User: The target is Arabidopsis thaliana origin of replication complex subunit 2 (ORC2).

Target sequence: MEDIENIEEDEYGFSRNYFLAKELGGASKRSAHKLSDIHIVDEQELRETASTIEMKHSKEISELMSDYKTMYSKWVFELRCGFGLLMYGFGSKKALVEDFASASLTDYSVVVINGYLPSVNLKQVLLALAELLSELLKCKRKSSGSLSKGQETFPSRSMDDILSFLHGPQSGDKDCFICVVVHNIDGPALRDPESQQTLARLSSCSHIRLVASIDHVNAPLLWDKKMVHKQFNWLWHHVPTFAPYNVEGVFFPLVLAQGSTAQTAKTAAIVLQSLTPNGQNVFKILAEYQLSHPDEDGMPTDDLYSASRERFFVSSQVTLNSHLTEFKDHELVKTKRNSDGQECLNIPLTSDAIRQLLLDLNQ

Starting nanobody sequence: QVQLQESGGGLVQPGGSLRLSCAASGFTFSNYAMYWVRQAPEKGLEWVSTISTGGGSTYYKDSVKGRFTVSRDNAKNTLYLQMNSLKPEDAAQYYCARAYVDETGFYILTKAPSYMDVRGQGTQVTVSS

All structures and binding outcomes here are computed predictions, not measurements.

With each chain numbered sequentially, is binding preserved in the binder's Ala99Gly/Val101Leu/Thr104Pro variant?

Expert: Yes, predicted binding is essentially preserved, and the starting design remains the template, the best design so far. All three changes lie in CDR3, where positions 99 and 101 make no lasting contact before or after. Thr104 has a backbone hydrogen bond with target Ser119 and rests against target Asn121. Proline gives these up and, in a shifted pose, only grazes target Asn114, Leu117 and Ser119.

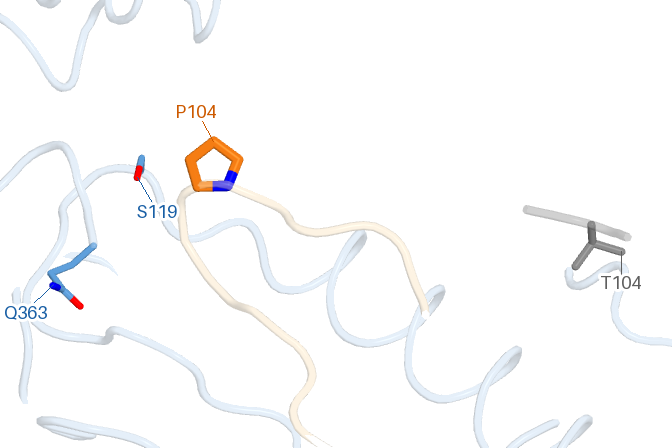
Thr104Pro near target Ser119 and Gln363, with the old binder laid onto the new pose, the old side chain gray, the new orange and target residues blue. The close-ups each come from a single predicted structure, whose polar contacts are dashed; the text goes by what most predictions agree on, which may be fewer bonds.

User: My colleague expects Ala99Thr/Thr104Pro to bind more poorly than the template. Is that so?

Expert: No, it is predicted to bind more strongly and becomes the template. Thr99 makes no steady contact, and Pro104 only brushes target Asn114 and Leu117. The pose shifts, however: in CDR2, Ser57 gains a hydrogen bond to the backbone of target Glu98, and Tyr59 meets target Ala101. Proline restricts the backbone, so the benefit may come from loop shape, though neither change is isolated.

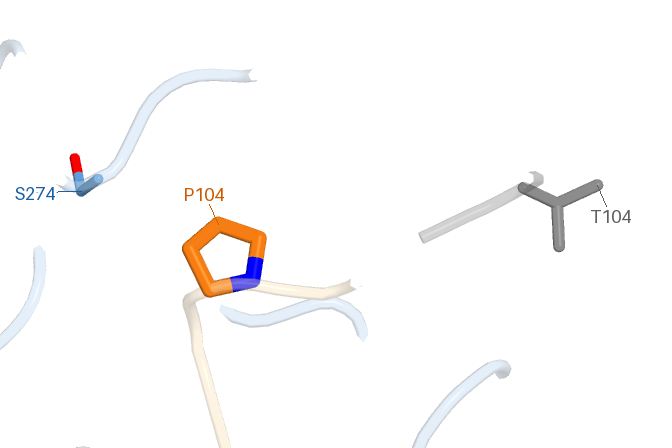
Thr104Pro with target Ser274, the old binder superimposed on the new pose.

User: Is Thr99Gly/Pro104Thr a gain or a loss for binding?

Expert: A large predicted loss, with no reliable pose from which to read contacts. Adding glycine while removing proline may leave CDR3 too flexible. The first round tolerates Gly99 alongside Pro104, which fits that idea.

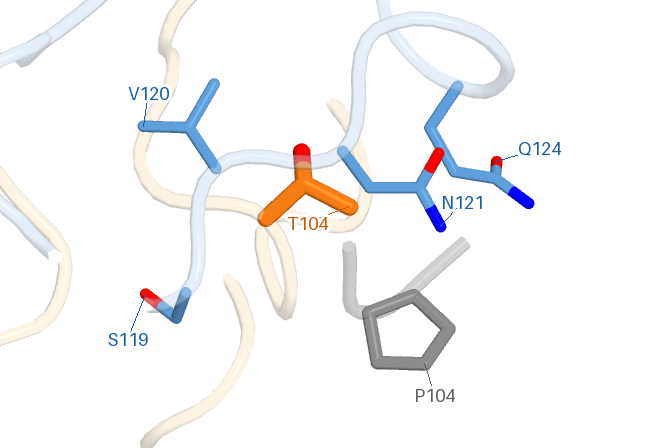
Pro104Thr with target Ser119, Val120, Asn121 and Gln124, the old binder overlaid on the new pose.

User: Is Asn31Thr/Tyr115Trp an improvement over the template?

Expert: Yes, a large predicted improvement, and both changes carry forward. Position 31 in CDR1 has no stable contact either way. In CDR3, Tyr115 lies against the target's helical Glu131, Leu132 and Glu135 and hydrogen-bonds to the Glu131 backbone. Tryptophan keeps that packing, reaches target Ala128 and bonds to Glu135 instead. Its broader ring plausibly covers the helix better, although Thr31 could contribute indirectly.

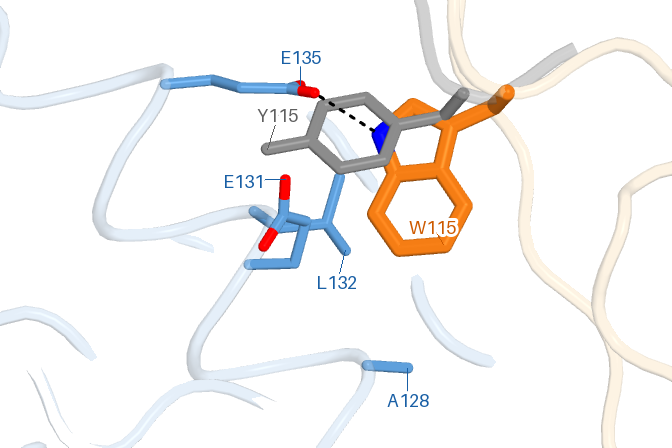
Tyr115Trp beside target Ala128, Glu131, Leu132 and Glu135.

User: Is Thr53Trp/Glu103His/Phe106Tyr/Ile108Glu expected to bind less well than the template?

Expert: Yes, far weaker binding is predicted, and the binder cannot be placed with confidence. In the template, Thr53 skims target Lys94 and Glu103 rests on target Asn121. Phe106 nestles among target Ile113, Gln124, Val125 and Ala128, while Ile108 meets target Leu132. Bringing a hydroxyl and a charge into these largely nonpolar contacts is probably costly, but no single change can be blamed.

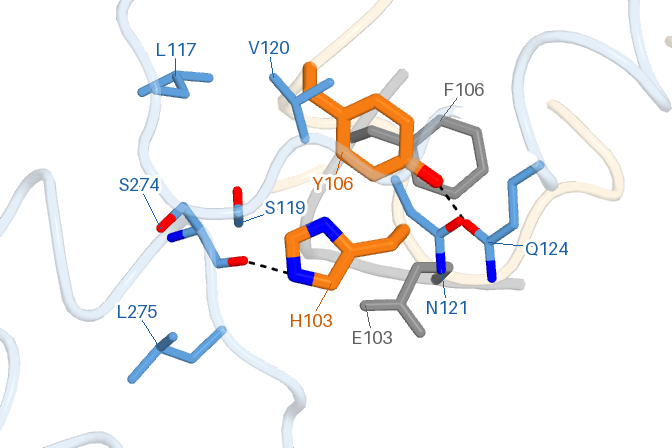
Phe106Tyr and Glu103His with target residues including Ser119, Asn121 and Gln124, the old binder laid onto the new pose.

User: Is binding preserved with Thr31Asn/Gly54Tyr/Thr99Gly/Val101Ser/Trp115Tyr?

Expert: Preserved and improved in the prediction, making this the template. In CDR2, Tyr54 reaches target Leu117 and Phe251, nonpolar partners that glycine leaves unused. Nearby, binder Gly56 and Ser57 gain hydrogen bonds to target Lys94. Tyr115 still lies along the target helix but loses Ala128, and positions 31, 99 and 101 have no steady contacts. The new CDR2 foothold is the likeliest explanation, though the changes come together.

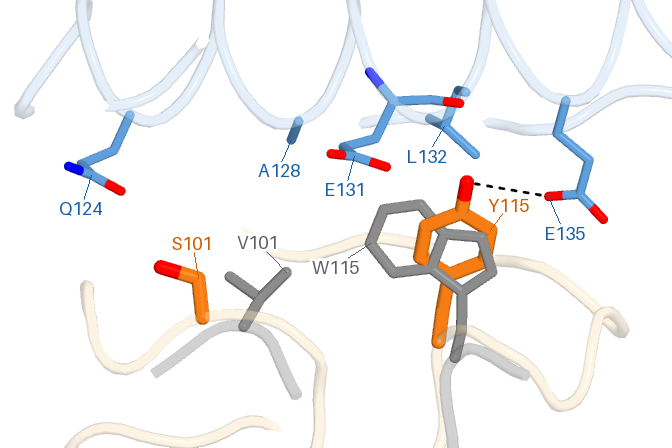
Trp115Tyr and Val101Ser with target Gln124, Ala128, Glu131, Leu132 and Glu135.

User: My colleague thinks Tyr54Gly/Ser101Val/Ala112Glu would be predicted to bind more poorly than the template. Do you agree?

Expert: Yes, predicted binding is far poorer. Removing the ring at 54 forfeits target Leu117 and Phe251, the pose shifts, and binder Gly56 loses its bond to target Lys94. Val101 has no lasting contact, while Glu112 in CDR3 newly meets target Leu136, an unpromising partner for a charge. Either the lost ring or the added glutamate could be responsible.

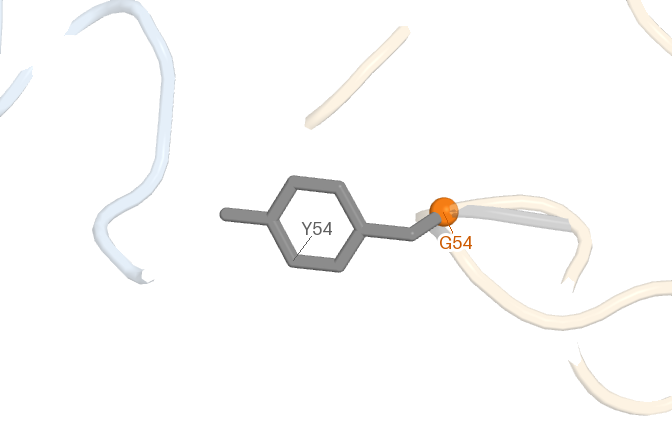
Tyr54Gly, the old binder overlaid on the new pose, with no target residue close enough to draw.

User: Would you call Thr110Lys/Lys111Thr a gain or a loss?

Expert: A large loss, as modelled. The hydrogen bond to target Ser109 passes from binder position 110 to 111, while Lys110 bonds to the backbones of target Thr106 and Val110. In CDR2, Tyr54 loses target Leu117, and Gly56 and Ser57 lose bonds to target Lys94 and Glu98, respectively. The swap may realign CDR3 along the target strand at CDR2's expense.

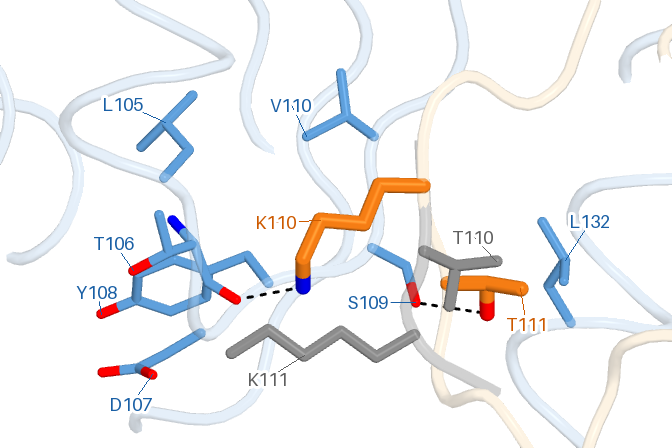
Thr110Lys/Lys111Thr beside target Leu105 through Val110 and Leu132.

User: Does Phe106Gln improve on the template?

Expert: No, it is a large predicted step backward, with no dependable pose. This lone change shows how much the design relies on Phe106. Its ring sits among target Ile113, Gln124, Val125 and Ala128, between a strand and a helix, where flexible, polar glutamine presumably cannot replace a hydrophobic anchor.

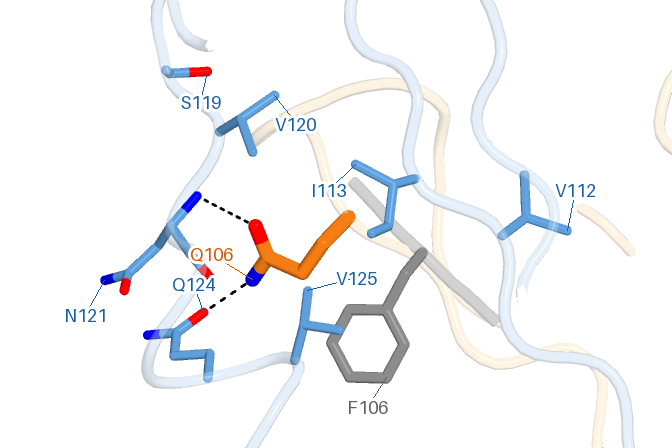
Phe106Gln with target residues including Val112, Ile113, Gln124 and Val125.

User: Should one expect Tyr54Gly/Thr110Lys/Lys111Thr to bind less well?

Expert: Yes, predicted binding is far weaker. The swapped pair makes the same hydrogen bonds as in its earlier round, and Thr111 also meets target Leu132. Gly54 gives up target Leu117 and Phe251, and binder Gly56 again loses target Lys94. Since the swap fares badly alone, the cost of removing Tyr54 remains uncertain.

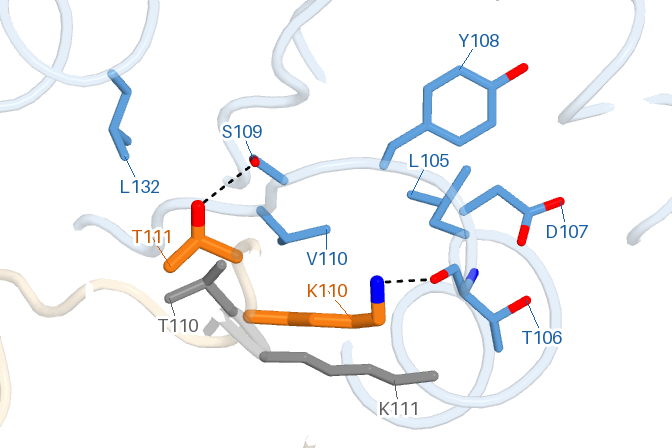
Thr110Lys and Lys111Thr with target residues including Thr106, Ser109, Val110 and Leu132.

User: Does Tyr54Met preserve binding?

Expert: No, predicted binding is reduced, so Tyr54 stays. Methionine contacts target Ile270 in place of Leu117 and Phe251, and the bond from binder Gly56 to target Lys94 disappears. Being hydrophobic seems insufficient here; a flat aromatic ring may fit the patch better and steady CDR2.

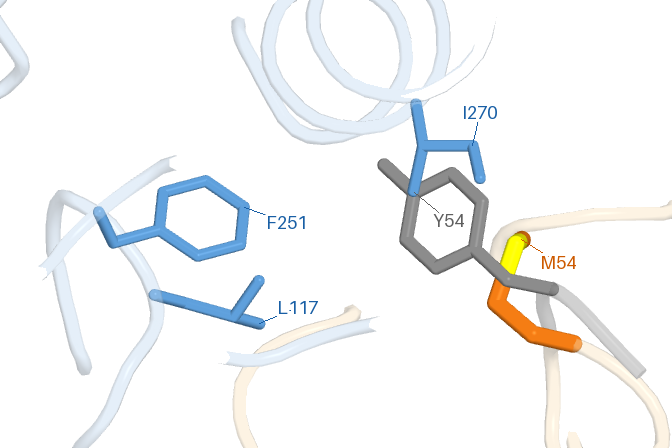
Tyr54Met with target Leu117, Phe251 and Ile270.

User: Is my colleague right that Ser101Thr is expected to bind more poorly than the template?

Expert: No, it is predicted to bind slightly more strongly, and it carries forward. Serine has no steady contact, whereas threonine, with its extra methyl group, just reaches target Ala128. Binder Tyr59 gains target Ser102, but binder Tyr100 loses Ala128 and binder Glu103 loses its hydrogen bond to target Asn121. These trades do not clearly explain the small gain.

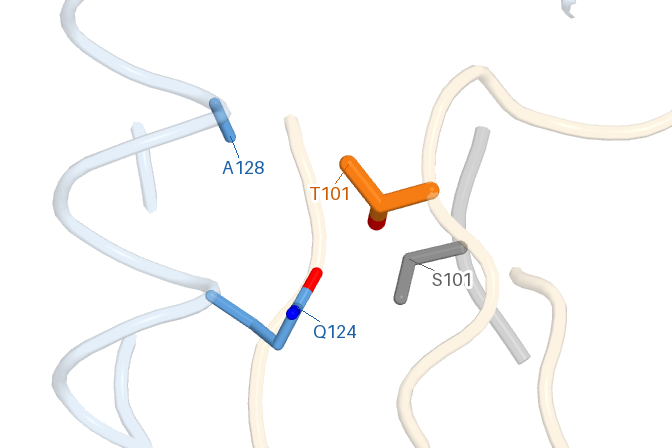
Ser101Thr near target Gln124 and Ala128.

User: Is Thr101Val/Tyr115Trp a gain or a loss, in your view?

Expert: A predicted gain, and the new template. Here Tyr115 touches only target Leu132, whereas tryptophan spans Glu131, Leu132 and Glu135 and hydrogen-bonds to Glu135. Val101 loses the faint contact with target Ala128, and binder Phe106 adds target Val111. Tryptophan again accompanies an improvement, suggesting that its large ring and NH donor suit this helix, though it is never changed alone.

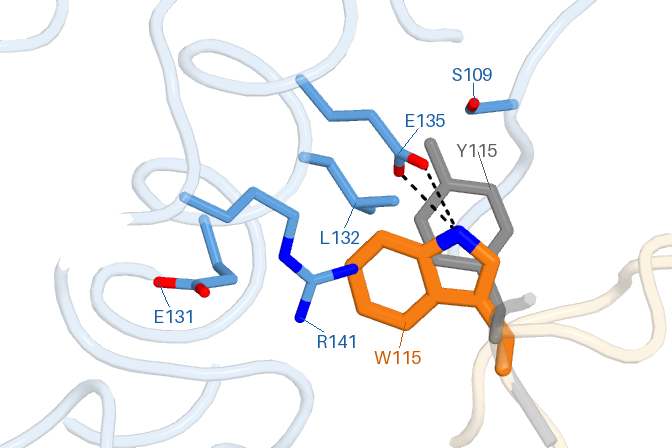
Tyr115Trp with target Ser109, Glu131, Leu132, Glu135 and Arg141.

User: Is Tyr54Gly/Trp115Tyr/Met116Phe an improvement?

Expert: No, it is computed to be a large step backward, and no trustworthy pose emerges. The changes remove the ring resting on target Phe251 and shrink the one against target Glu131, Leu132 and Glu135, perhaps loosening both patches together. Met116 has no steady target contact, but replacing it might disturb the shape of CDR3.

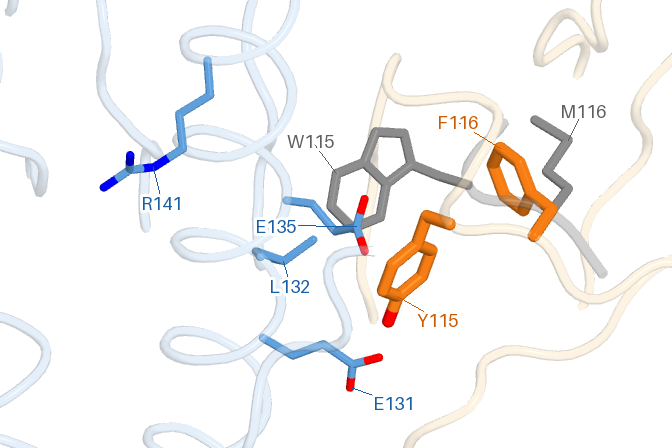
Trp115Tyr and Met116Phe with target Glu131, Leu132, Glu135 and Arg141.

User: Would Gly105Leu/Tyr107Lys/Trp115Tyr be expected to bind less well than the template?

Expert: Yes, much weaker binding is predicted, with the pose left uncertain. In the template, Gly105 and Tyr107 pair backbone to backbone with target Asn114 and Val112, and Tyr107 also leans on Val112. Leucine may crowd that pairing, and lysine removes the aromatic surface. Earlier templates tolerate Tyr115, so suspicion falls mainly on the other two changes.

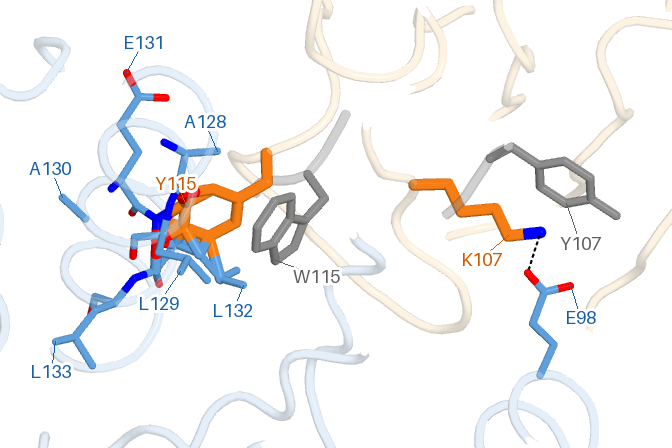
Trp115Tyr and Tyr107Lys with target Glu98 and Ala128 through Leu133, the old binder superimposed on the new pose.

User: Is binding preserved in Ser57His/Tyr59Asp/Pro104Val?

Expert: No, predicted binding is greatly reduced, without a reliable pose. In the template, Ser57 hydrogen-bonds to target Lys94 and Glu98, and Tyr59 lies against target Glu98 and Ser102. Histidine may be too bulky, and aspartate may repel Glu98. Pro104 only grazes the target, but valine could relax the loop. These effects cannot be separated.

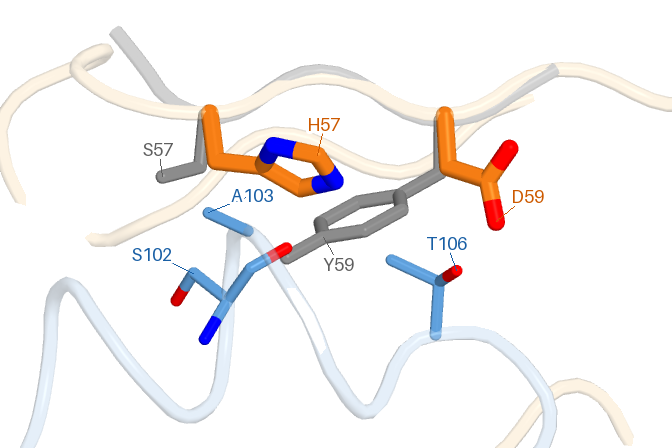
Ser57His and Tyr59Asp with target Ser102, Ala103 and Thr106, the old binder laid onto the new pose.

User: Which design is best overall, and what does this target want from a binder?

Expert: The best carries Gly54Tyr/Ala99Gly/Thr104Pro/Tyr115Trp relative to the start. It is predicted to bind far better than the starting design, with a confidently modelled interface.

Final sequence: QVQLQESGGGLVQPGGSLRLSCAASGFTFSNYAMYWVRQAPEKGLEWVSTISTYGGSTYYKDSVKGRFTVSRDNAKNTLYLQMNSLKPEDAAQYYCARGYVDEPGFYILTKAPSWMDVRGQGTQVTVSS

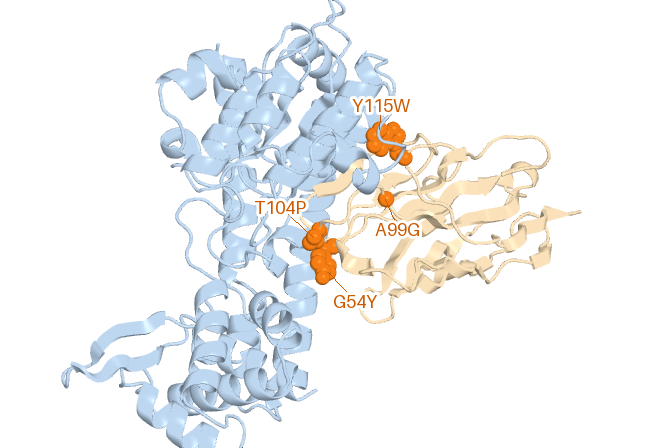
The whole final complex, with the target pale blue, the binder pale orange and side chains that differ from the start as orange spheres.

The predictions favor a CDR3 that pairs with the target's strand, joining the backbones of binder Gly105, Tyr107 and Leu109 to target Asn114, Val112 and Val110. Beside this pairing, they favor a nonpolar aromatic ring at binder 106, against target Val111, Ile113, Gln124, Val125 and Ala128. The target helix takes hydrophobic binder Ile108 at Leu132 and, apparently, prefers tryptophan at binder 115 across Glu131, Leu132 and Glu135. Binder Glu103 rests on target Asn121, and Pro104 may help by shaping the loop.

In CDR2, the predictions favor an aromatic residue at 54 against target Phe251, with a small hydrogen-bonding serine at 57 for target Lys94 and Glu98, and tyrosine at 59 against target Glu98 and Ser102.

They most directly disfavor glutamine at binder 106, methionine in place of Tyr54, and swapping Thr110 with Lys111. Combined changes also suggest avoiding charge at binder 59, 107 or 108, bulk at 57 or 105, and Gly99 without Pro104.